# Editing a minibinder against an NAD(P)H-binding protein

The target is an NAD(P)H-binding protein from Thalassotalea: MKVLIFGASGLTGNSLVEQLLDHHAVSEIHLALRKPLNAIKQNDKLHTHIVNFNHHHQLTELIESHKVDVIYCALGTTIKKAGSQAAFKAIDVDLISAIGRAAIASNHCHSFCMISALGADASSSVFYNRCKGLTEQNIIEALQQTTGKNLVICRPSLLSGHRAEFRLGEHIANVISRILPFIYTGRLAKYKPIAVSTLASAMINATLAQPHSNDTTTESKLSIIENDALHRLGQAH

The starting binder is: RPLLEGLSLQPEPDPDDPDVTIYTLTLRLRRDSGVSPRRLRRLMRRIRRGMARLARRYPNTIIDVRFEV

Folding the sequences together gives this model.
């Protein structure tokens, strides 16, 4: 299979690349980058593409020209890193929606997998949650006009990096619950931290373990995978 | 109705030091919570202080606390 990754410079995207390089079913890994990666090992499966993400026709051309089977979108930013809410929306809503629409419209791509967030809701009063929900909604709407497509939306909670102790997220939650105790009167399992490597594994298992079909009579599938299911899927063997 | 509507933690590599991970902890607050601005500032200060104390126990870790409405 041929895969295309957006966001390979991030921690989750890097973990996707590492795991897919070792995956027996993967013959080609294409990276859509704004800038060259500094520390990527040479590998015959690995193909890098420098793309101007402001030109959406380049996204469509990249997707179609390499006949990719699966697209992973690990793009995401924070409002701080983006510099403003408008800059955040330009990436997390506008760009990711354009990628998702192009993936769903592709004749060759059968699966699109993206990273959303716990609490994604297009009607939310919270800007971050509303943006994540709007992006989900935009791509789900594109899916409704199709057959034979698989859309996977991952909603992780607290992400842990490669080097963080799995307990850092638990300790963060404990500090917050001591100050804001009524947040944790219900189930705490939804805030269980997830390592970026576990999230990447769940994304791979949700896509590459699926039967491949170009049958136009098969209904398109939508999978929204919440944080607890991401843990189970990412550790499945 | 709780003051906190959402919580996220996002790790990023430090561009200047590959051994350091920067965690952006975002607390998303309900706009119509009824909590006074003075009490809200006190809660935010306590959370920042707690995170600063916690970060000292994790070498090569920066915790950047953000509050969003």
């Amino acid at each position: 299979m041929k895969v295309l990754i957006f966001g390979a410079s991030g921690l989750t995207g890097n973990s996707l690349v590492e795991q897919l390089l070792d995956h027996h079913a993967v013959s080609e890994i294409h990276l859509a980058l704004r800038k060259p990666l500094n520390a990527i090992k040479q590998n015959d499966k690995l193909h890098t593409h420098i793309v101007n993400f402001n030109h959406h026709h380049q996204l469509t051309e990249l997707i179609e020209s390499h006949k990719v089977d699966v697209i992973y979108c690990a793009l995401g930013t924070t409002i701080k890193k983006a510099g403003s809410q408008a800059a955040f929306k330009a990436i997390d809503v506008d760009l990711i929606s354009a990628i998702g629409r192009a993936a769903i419209a592709s004749n060759h791509c059968h699966s699109f997998c993206m990273i959303s967030a716990l609490g994604a809701d297009a009607s939310s009063s919270v800007f971050y949650n509303r943006c994540k929900g709007l992006t989900e909604q935009n791509i789900i709407e594109a899916l409704q006009q199709t057959t034979g497509k698989n859309l996977v939306i991952c909603r992780p909670s607290l992400l842990s990096g490669h080097r963080a102790e799995f307990r850092l997220g638990e300790h963060i939650a404990n500090v917050i619950s001591r100050i804001l105790p009524f947040i944790y009167t219900g189930r705490l399992a939804k805030y269980k931290p997830i390592a970026v490597s576990t999230l990447a594994s769940a994304m791979i298992n949700a896509t590459l373990a699926q039967p491949h079909s170009n049958d136009t009579t098969t209904e398109s599938k939508l999978s929204i995978i919440e944080n607890d299911a991401l843990h189970r899927l990412g550790q499945a063997h | 109705r709780p003051l906190l509507e959402g919580l996220s933690l996002q790790p990023e590599p430090d561009p200047d030091d590959p051994d350091v991970t920067i965690y952006t902890l975002t607390l998303r607050l309900r706009r119509d919570s009824g909590v006074s601005p003075r009490r809200l500032r006190r809660l935010m200060r306590r959370i920042r202080r707690g995170m600063a104390r916690l970060a000292r126990r994790y070498p090569n870790t920066i915790i950047d606390v953000r509050f969003e409405v």

Every structure here is computed, and so is every verdict on whether an edit strengthens, weakens or preserves binding; nothing was measured.

1. Is binding better after L25V, in the binder's second strand? Prediction: no, it's worse. L25 rests against the target's I172 and I176, while valine reaches only I172. The binder's I63 picks up a contact with I172, but that apparently does not make up for the shorter reach into this hydrophobic patch. The starting sequence remains the best design so far.

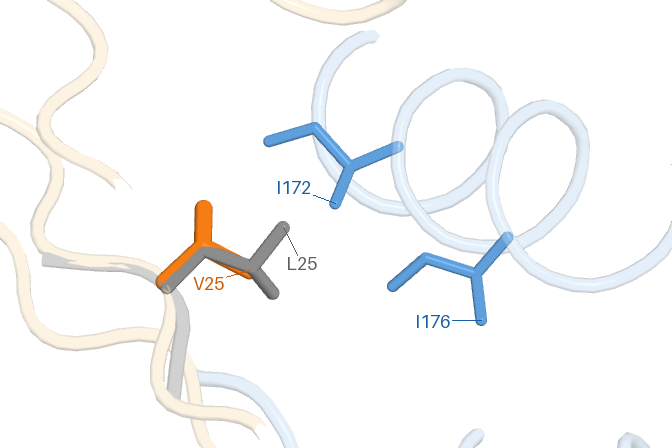
L25V beside the target's I172 and I176, with the old side chain gray, the new one orange and target residues blue. Throughout, dashed lines are the polar contacts of just the one model drawn; a bond that most other predictions lack is treated as absent in the text.

2. With L7V in the first strand and M51Q in the helix, does binding drop? Prediction: yes, steeply, and the binder has no reliable placement on the target. Before the edits, L7 nestles against the target's L158, I176 and Y191, and M51 against I172 and V175. Shrinking one hydrophobic side chain or making the other polar could each do harm, and this step cannot separate them.

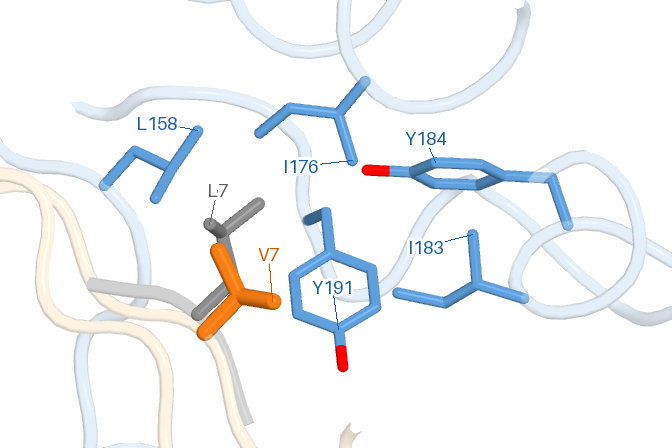
L7V, with the variant laid onto the earlier design's pose, near the target's L158, I176 and Y191.

3. Is the effect of D64P, in the third strand, positive, negative or null? Prediction: strongly negative, leaving the bound arrangement uncertain. D64 forms a salt bridge with the target's K80. Proline removes the charge and also lacks the backbone NH that strands use to pair, so the damage may involve both the interface and the fold.

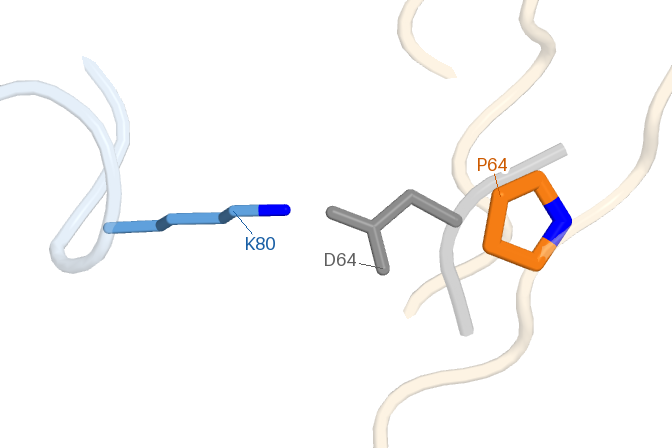
D64P next to the target's K80.

4. Is L54Y in the helix, together with E68I in the third strand, favourable or unfavourable? Prediction: very unfavourable, with no trustworthy model of the complex. L54 fits among the target's L168, H171 and I172, whereas E68 only grazes I79 and Y128. Tyrosine may be too bulky for the leucine's place, though either edit could be responsible.

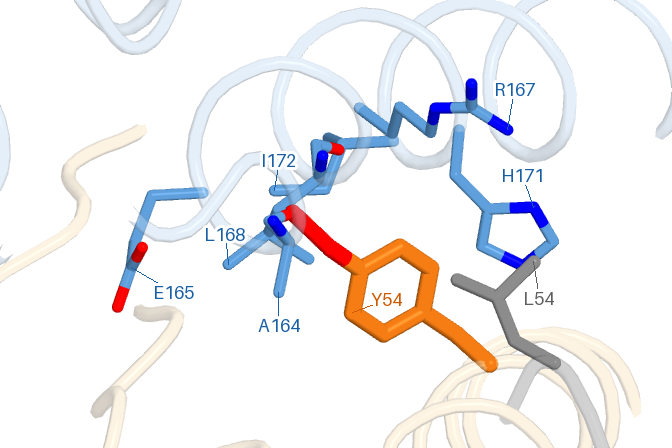
L54Y among target residues including L168, H171 and I172.

5. Does P59A, in the loop after the helix, improve binding? Prediction: yes. P59 has no lasting contact with the target, and alanine only brushes E165. The clearer change is elsewhere: the binder's L3 and L4 now make backbone hydrogen bonds with the target's Y184, and L3 also leans on that residue. Removing a rigid proline may let the binder settle differently, but the link is unclear. P59A joins the best design so far.

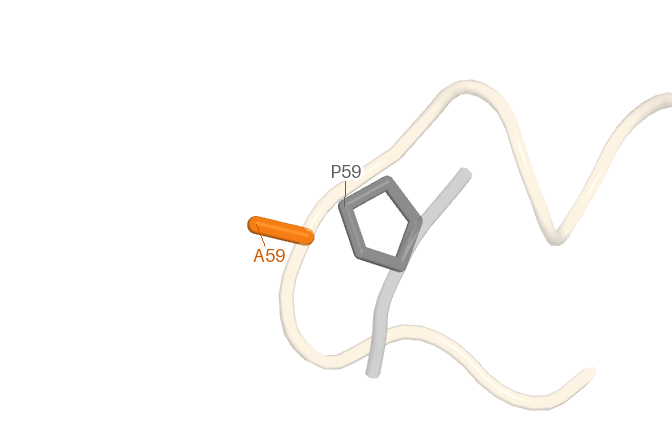
P59A, with no target residue close enough to be drawn.

6. Take L4A in the N-terminal loop and Q10L in the first strand: does binding fall? Prediction: yes, a long way, and the docking becomes unreliable. L4 lies against the target's T185 and hydrogen-bonds to Y184, while Q10 sits on T78. Alanine could keep a backbone bond but offers less packing, and leucine takes away a polar group beside a threonine. Neither edit can be singled out.

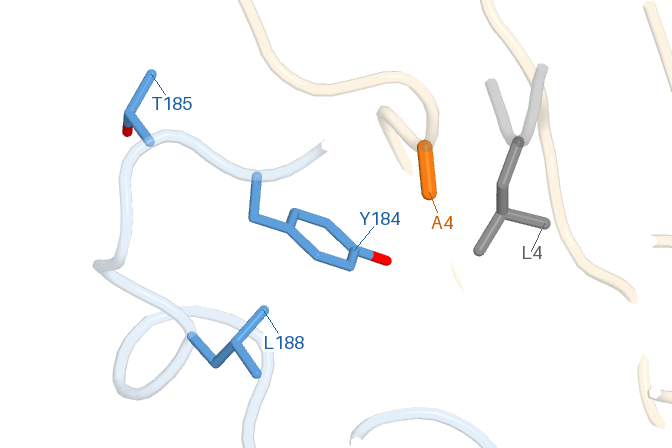
L4A near the target's Y184, T185 and L188.

7. Is the effect of L7I on affinity positive, negative or null? Prediction: heavily negative, with no dependable binding position. Isoleucine matches leucine in size and hydrophobicity but branches closer to the backbone, as valine does. The site formed by the target's L158, I176 and Y191 therefore seems sensitive to side-chain shape.

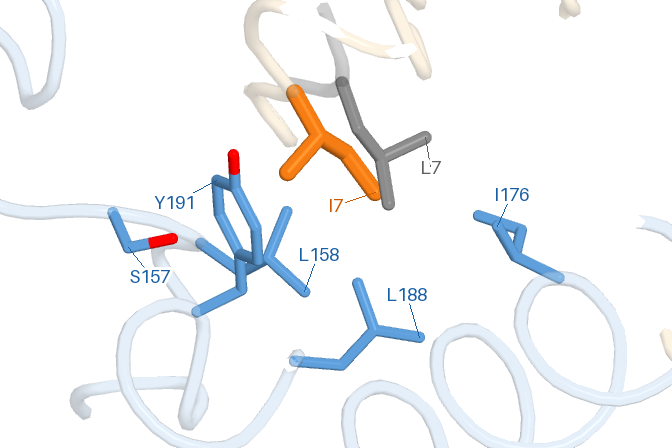
L7I near the target's L158, I176 and Y191.

8. Is L43Q, in the helix, favourable or unfavourable for binding? Prediction: favourable. L43 touches the target's L180 and Y184, and glutamine keeps only L180. A contact between the binder's I63 and the target's I172 also disappears. These losses don't explain the gain, though the result suggests this position can take a polar side chain. L43Q is carried forward alongside P59A.

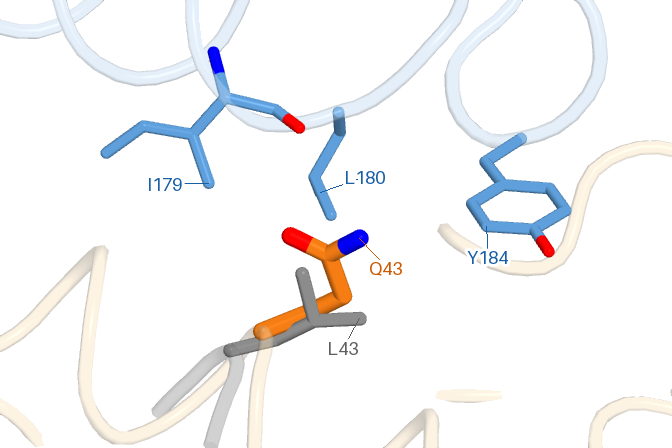
L43Q beside the target's I179, L180 and Y184.

9. Is binding better after E5K, in the first strand? Prediction: no, it weakens. Glutamate and lysine both lie against the target's V126, so the contacts give no clear reason. Reversing the charge may suit the wider surroundings less well, even with no salt bridge at stake. E5 stays.

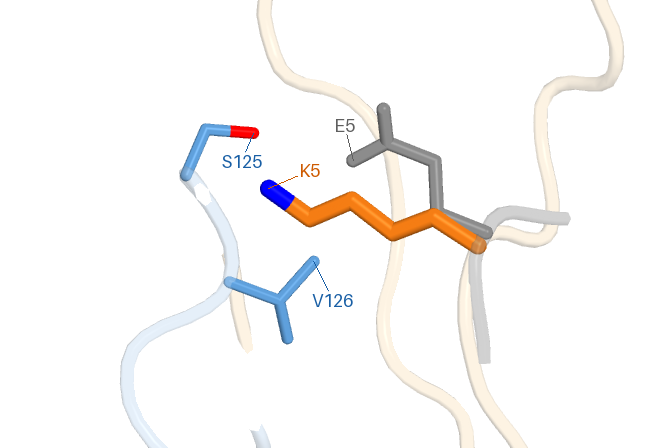
E5K near the target's S125 and V126.

10. Judge the E12R variant, also in the first strand: does binding drop? Prediction: yes, sharply. E12 forms a salt bridge with the target's K81, whereas arginine finds no stable partner. The binder's Y23 gains a contact with the target's E165, but the likely dominant effect is swapping attraction to K81 for repulsion.

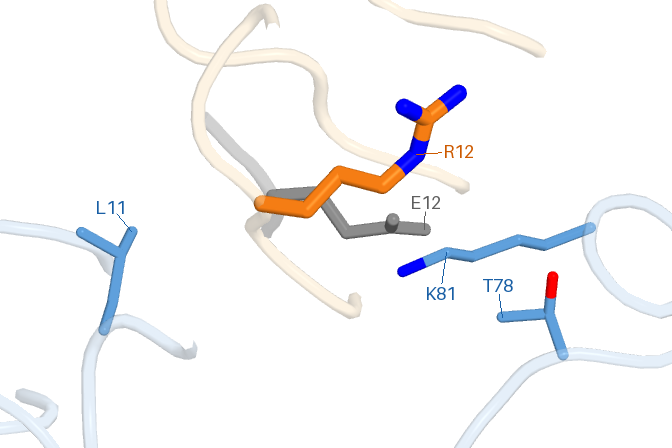
E12R with the target's L11, T78 and K81.

11. Is the effect of S8L, in the first strand, positive, negative or null? Prediction: deeply negative, and the complex can no longer be modelled with confidence. S8 makes only a glancing contact with the target's L158, which says little about so large a loss. It sits between L7 and L9, both well engaged with the target, so a bigger side chain may disturb how the strand lies.

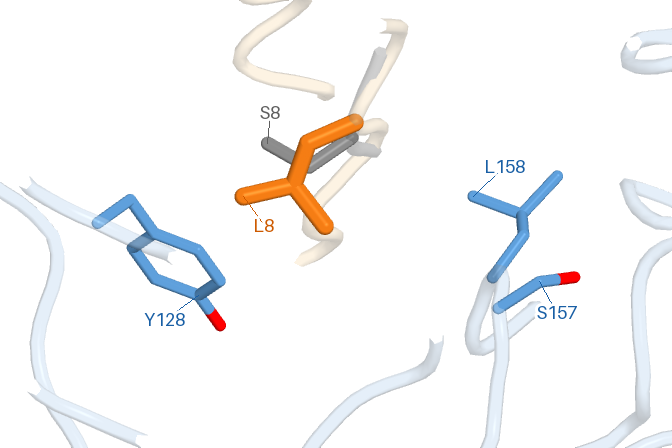
S8L near the target's Y128, S157 and L158.

12. Is L7S favourable or unfavourable for binding? Prediction: highly unfavourable, without a convincing bound structure. Serine is small and polar, a poor substitute for leucine against the target's L158, I176 and Y191. Taken with L7I, this suggests that the site needs both a hydrophobic side chain and leucine's particular shape.

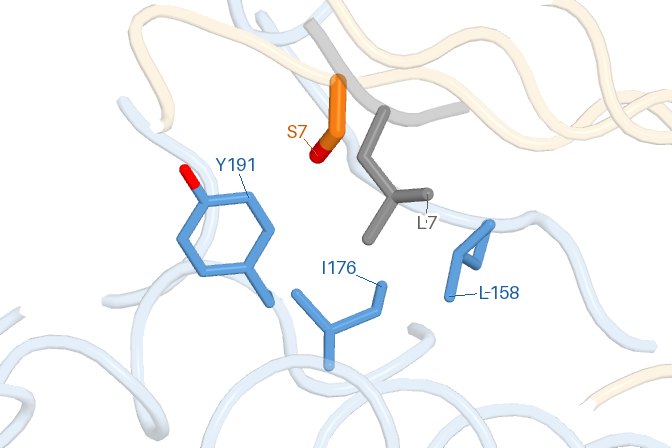
L7S facing the target's L158, I176 and Y191.

13. Does P11I, in the first strand, make binding better? Prediction: no, much worse, and the binder's placement is in doubt. P11 tucks against the target's L11, L159 and G161. Isoleucine is hydrophobic too, so what matters is probably proline's compact ring, its restraint on the backbone, or both.

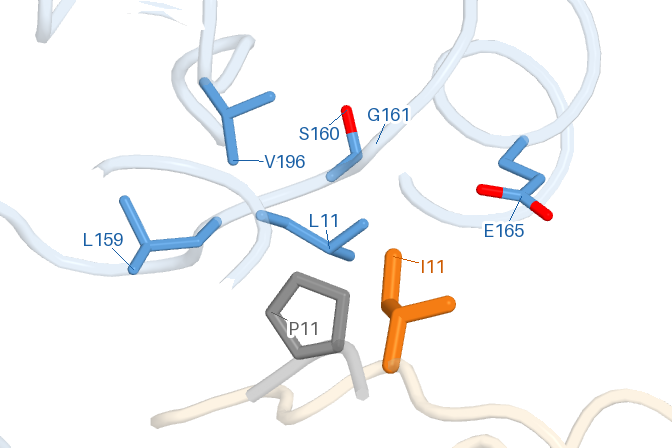
P11I among target residues including L11, L159 and G161.

14. With Y23F in the second strand, does binding decline? Prediction: yes, drastically, with no clear docked arrangement. Y23 lies against the target's S160 and L168 and hydrogen-bonds to the backbone of G161. Phenylalanine keeps the ring and loses only the hydroxyl, which points to that group as an anchor on the target's loop.

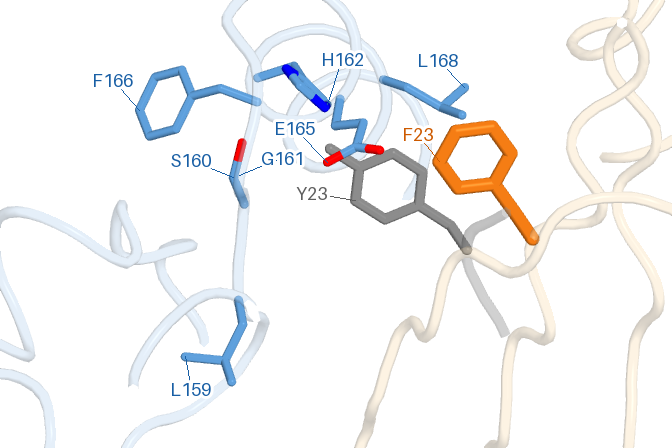
Y23F near target residues including S160, G161, E165 and L168.

15. Is the joint effect of A52R in the helix and R66E in the third strand positive, negative or null? Prediction: positive. R66 holds a positive charge close to the target's K80, and glutamate turns that into a salt bridge while staying packed against the lysine. Position 52 has no persistent target contact before or after. The charge reversal is a plausible explanation, but neither edit is tested alone. Both enter the best design so far.

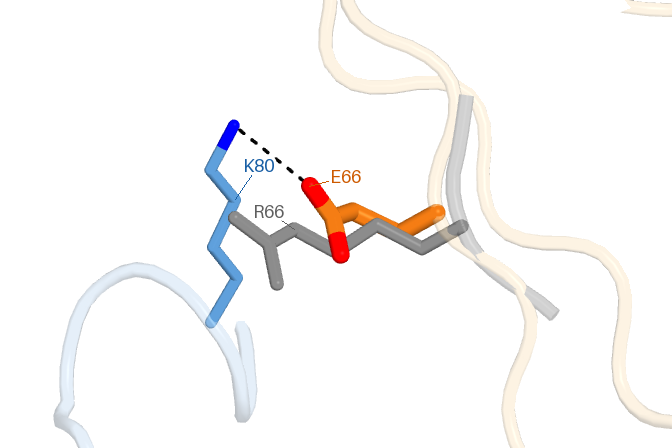
R66E next to the target's K80.

16. Is R57N, in the helix, favourable or unfavourable? Prediction: neither; it looks neutral. R57 just skims the target's H171, and asparagine makes no consistent contact. So marginal a touch probably contributes little, and with nothing gained, R57 stays.

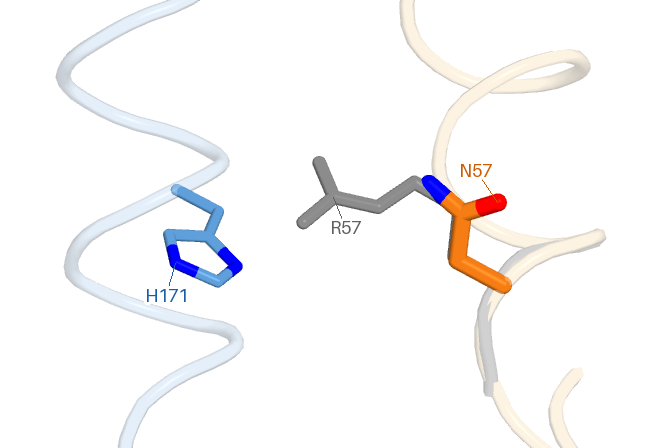
R57N near the target's H171.

The best design overall carries L43Q, A52R, P59A and R66E. It has a confidently modelled interface and is predicted to bind far better than the start.

Its sequence is: RPLLEGLSLQPEPDPDDPDVTIYTLTLRLRRDSGVSPRRLRRQMRRIRRGMRRLARRYANTIIDVEFEV

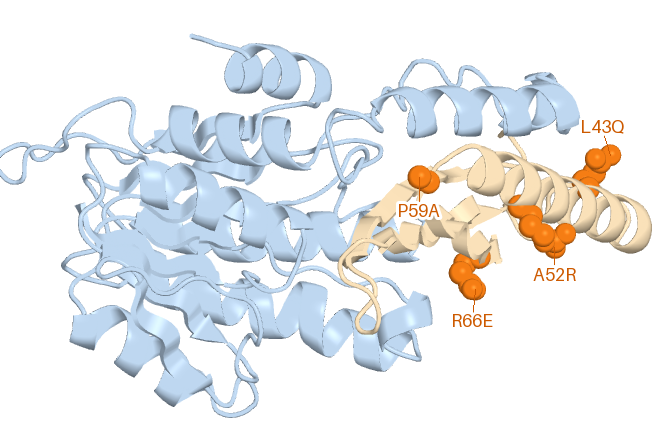
The final complex, with the target pale blue, the binder pale orange and side chains that differ from the start as orange spheres.

So what does this target want? The predictions favor closely fitted hydrophobic side chains: binder L7 against the target's L158, I176 and Y191, P11 against L11, L159 and G161, and leucine over valine at position 25, by I172. The binder's L9, I47, M51 and L54 extend this surface, though none is tested alone. Hydrogen bonds appear to hold it in register, from the binder's Y23 side chain to the target's G161, and through the backbone from L9 to L159 and from L3 and L4 to Y184.

Facing the target's K80 and K81, the predictions favor acidic residues: E12, D64 and probably E66. They also prefer glutamine to leucine at binder position 43 and alanine to proline at 59, for less obvious reasons. They argue against positive charge at 5 or 12, leucine's bulk at 8 and proline at 64. Even swaps that look conservative, such as L7I and Y23F, are predicted to be very costly here.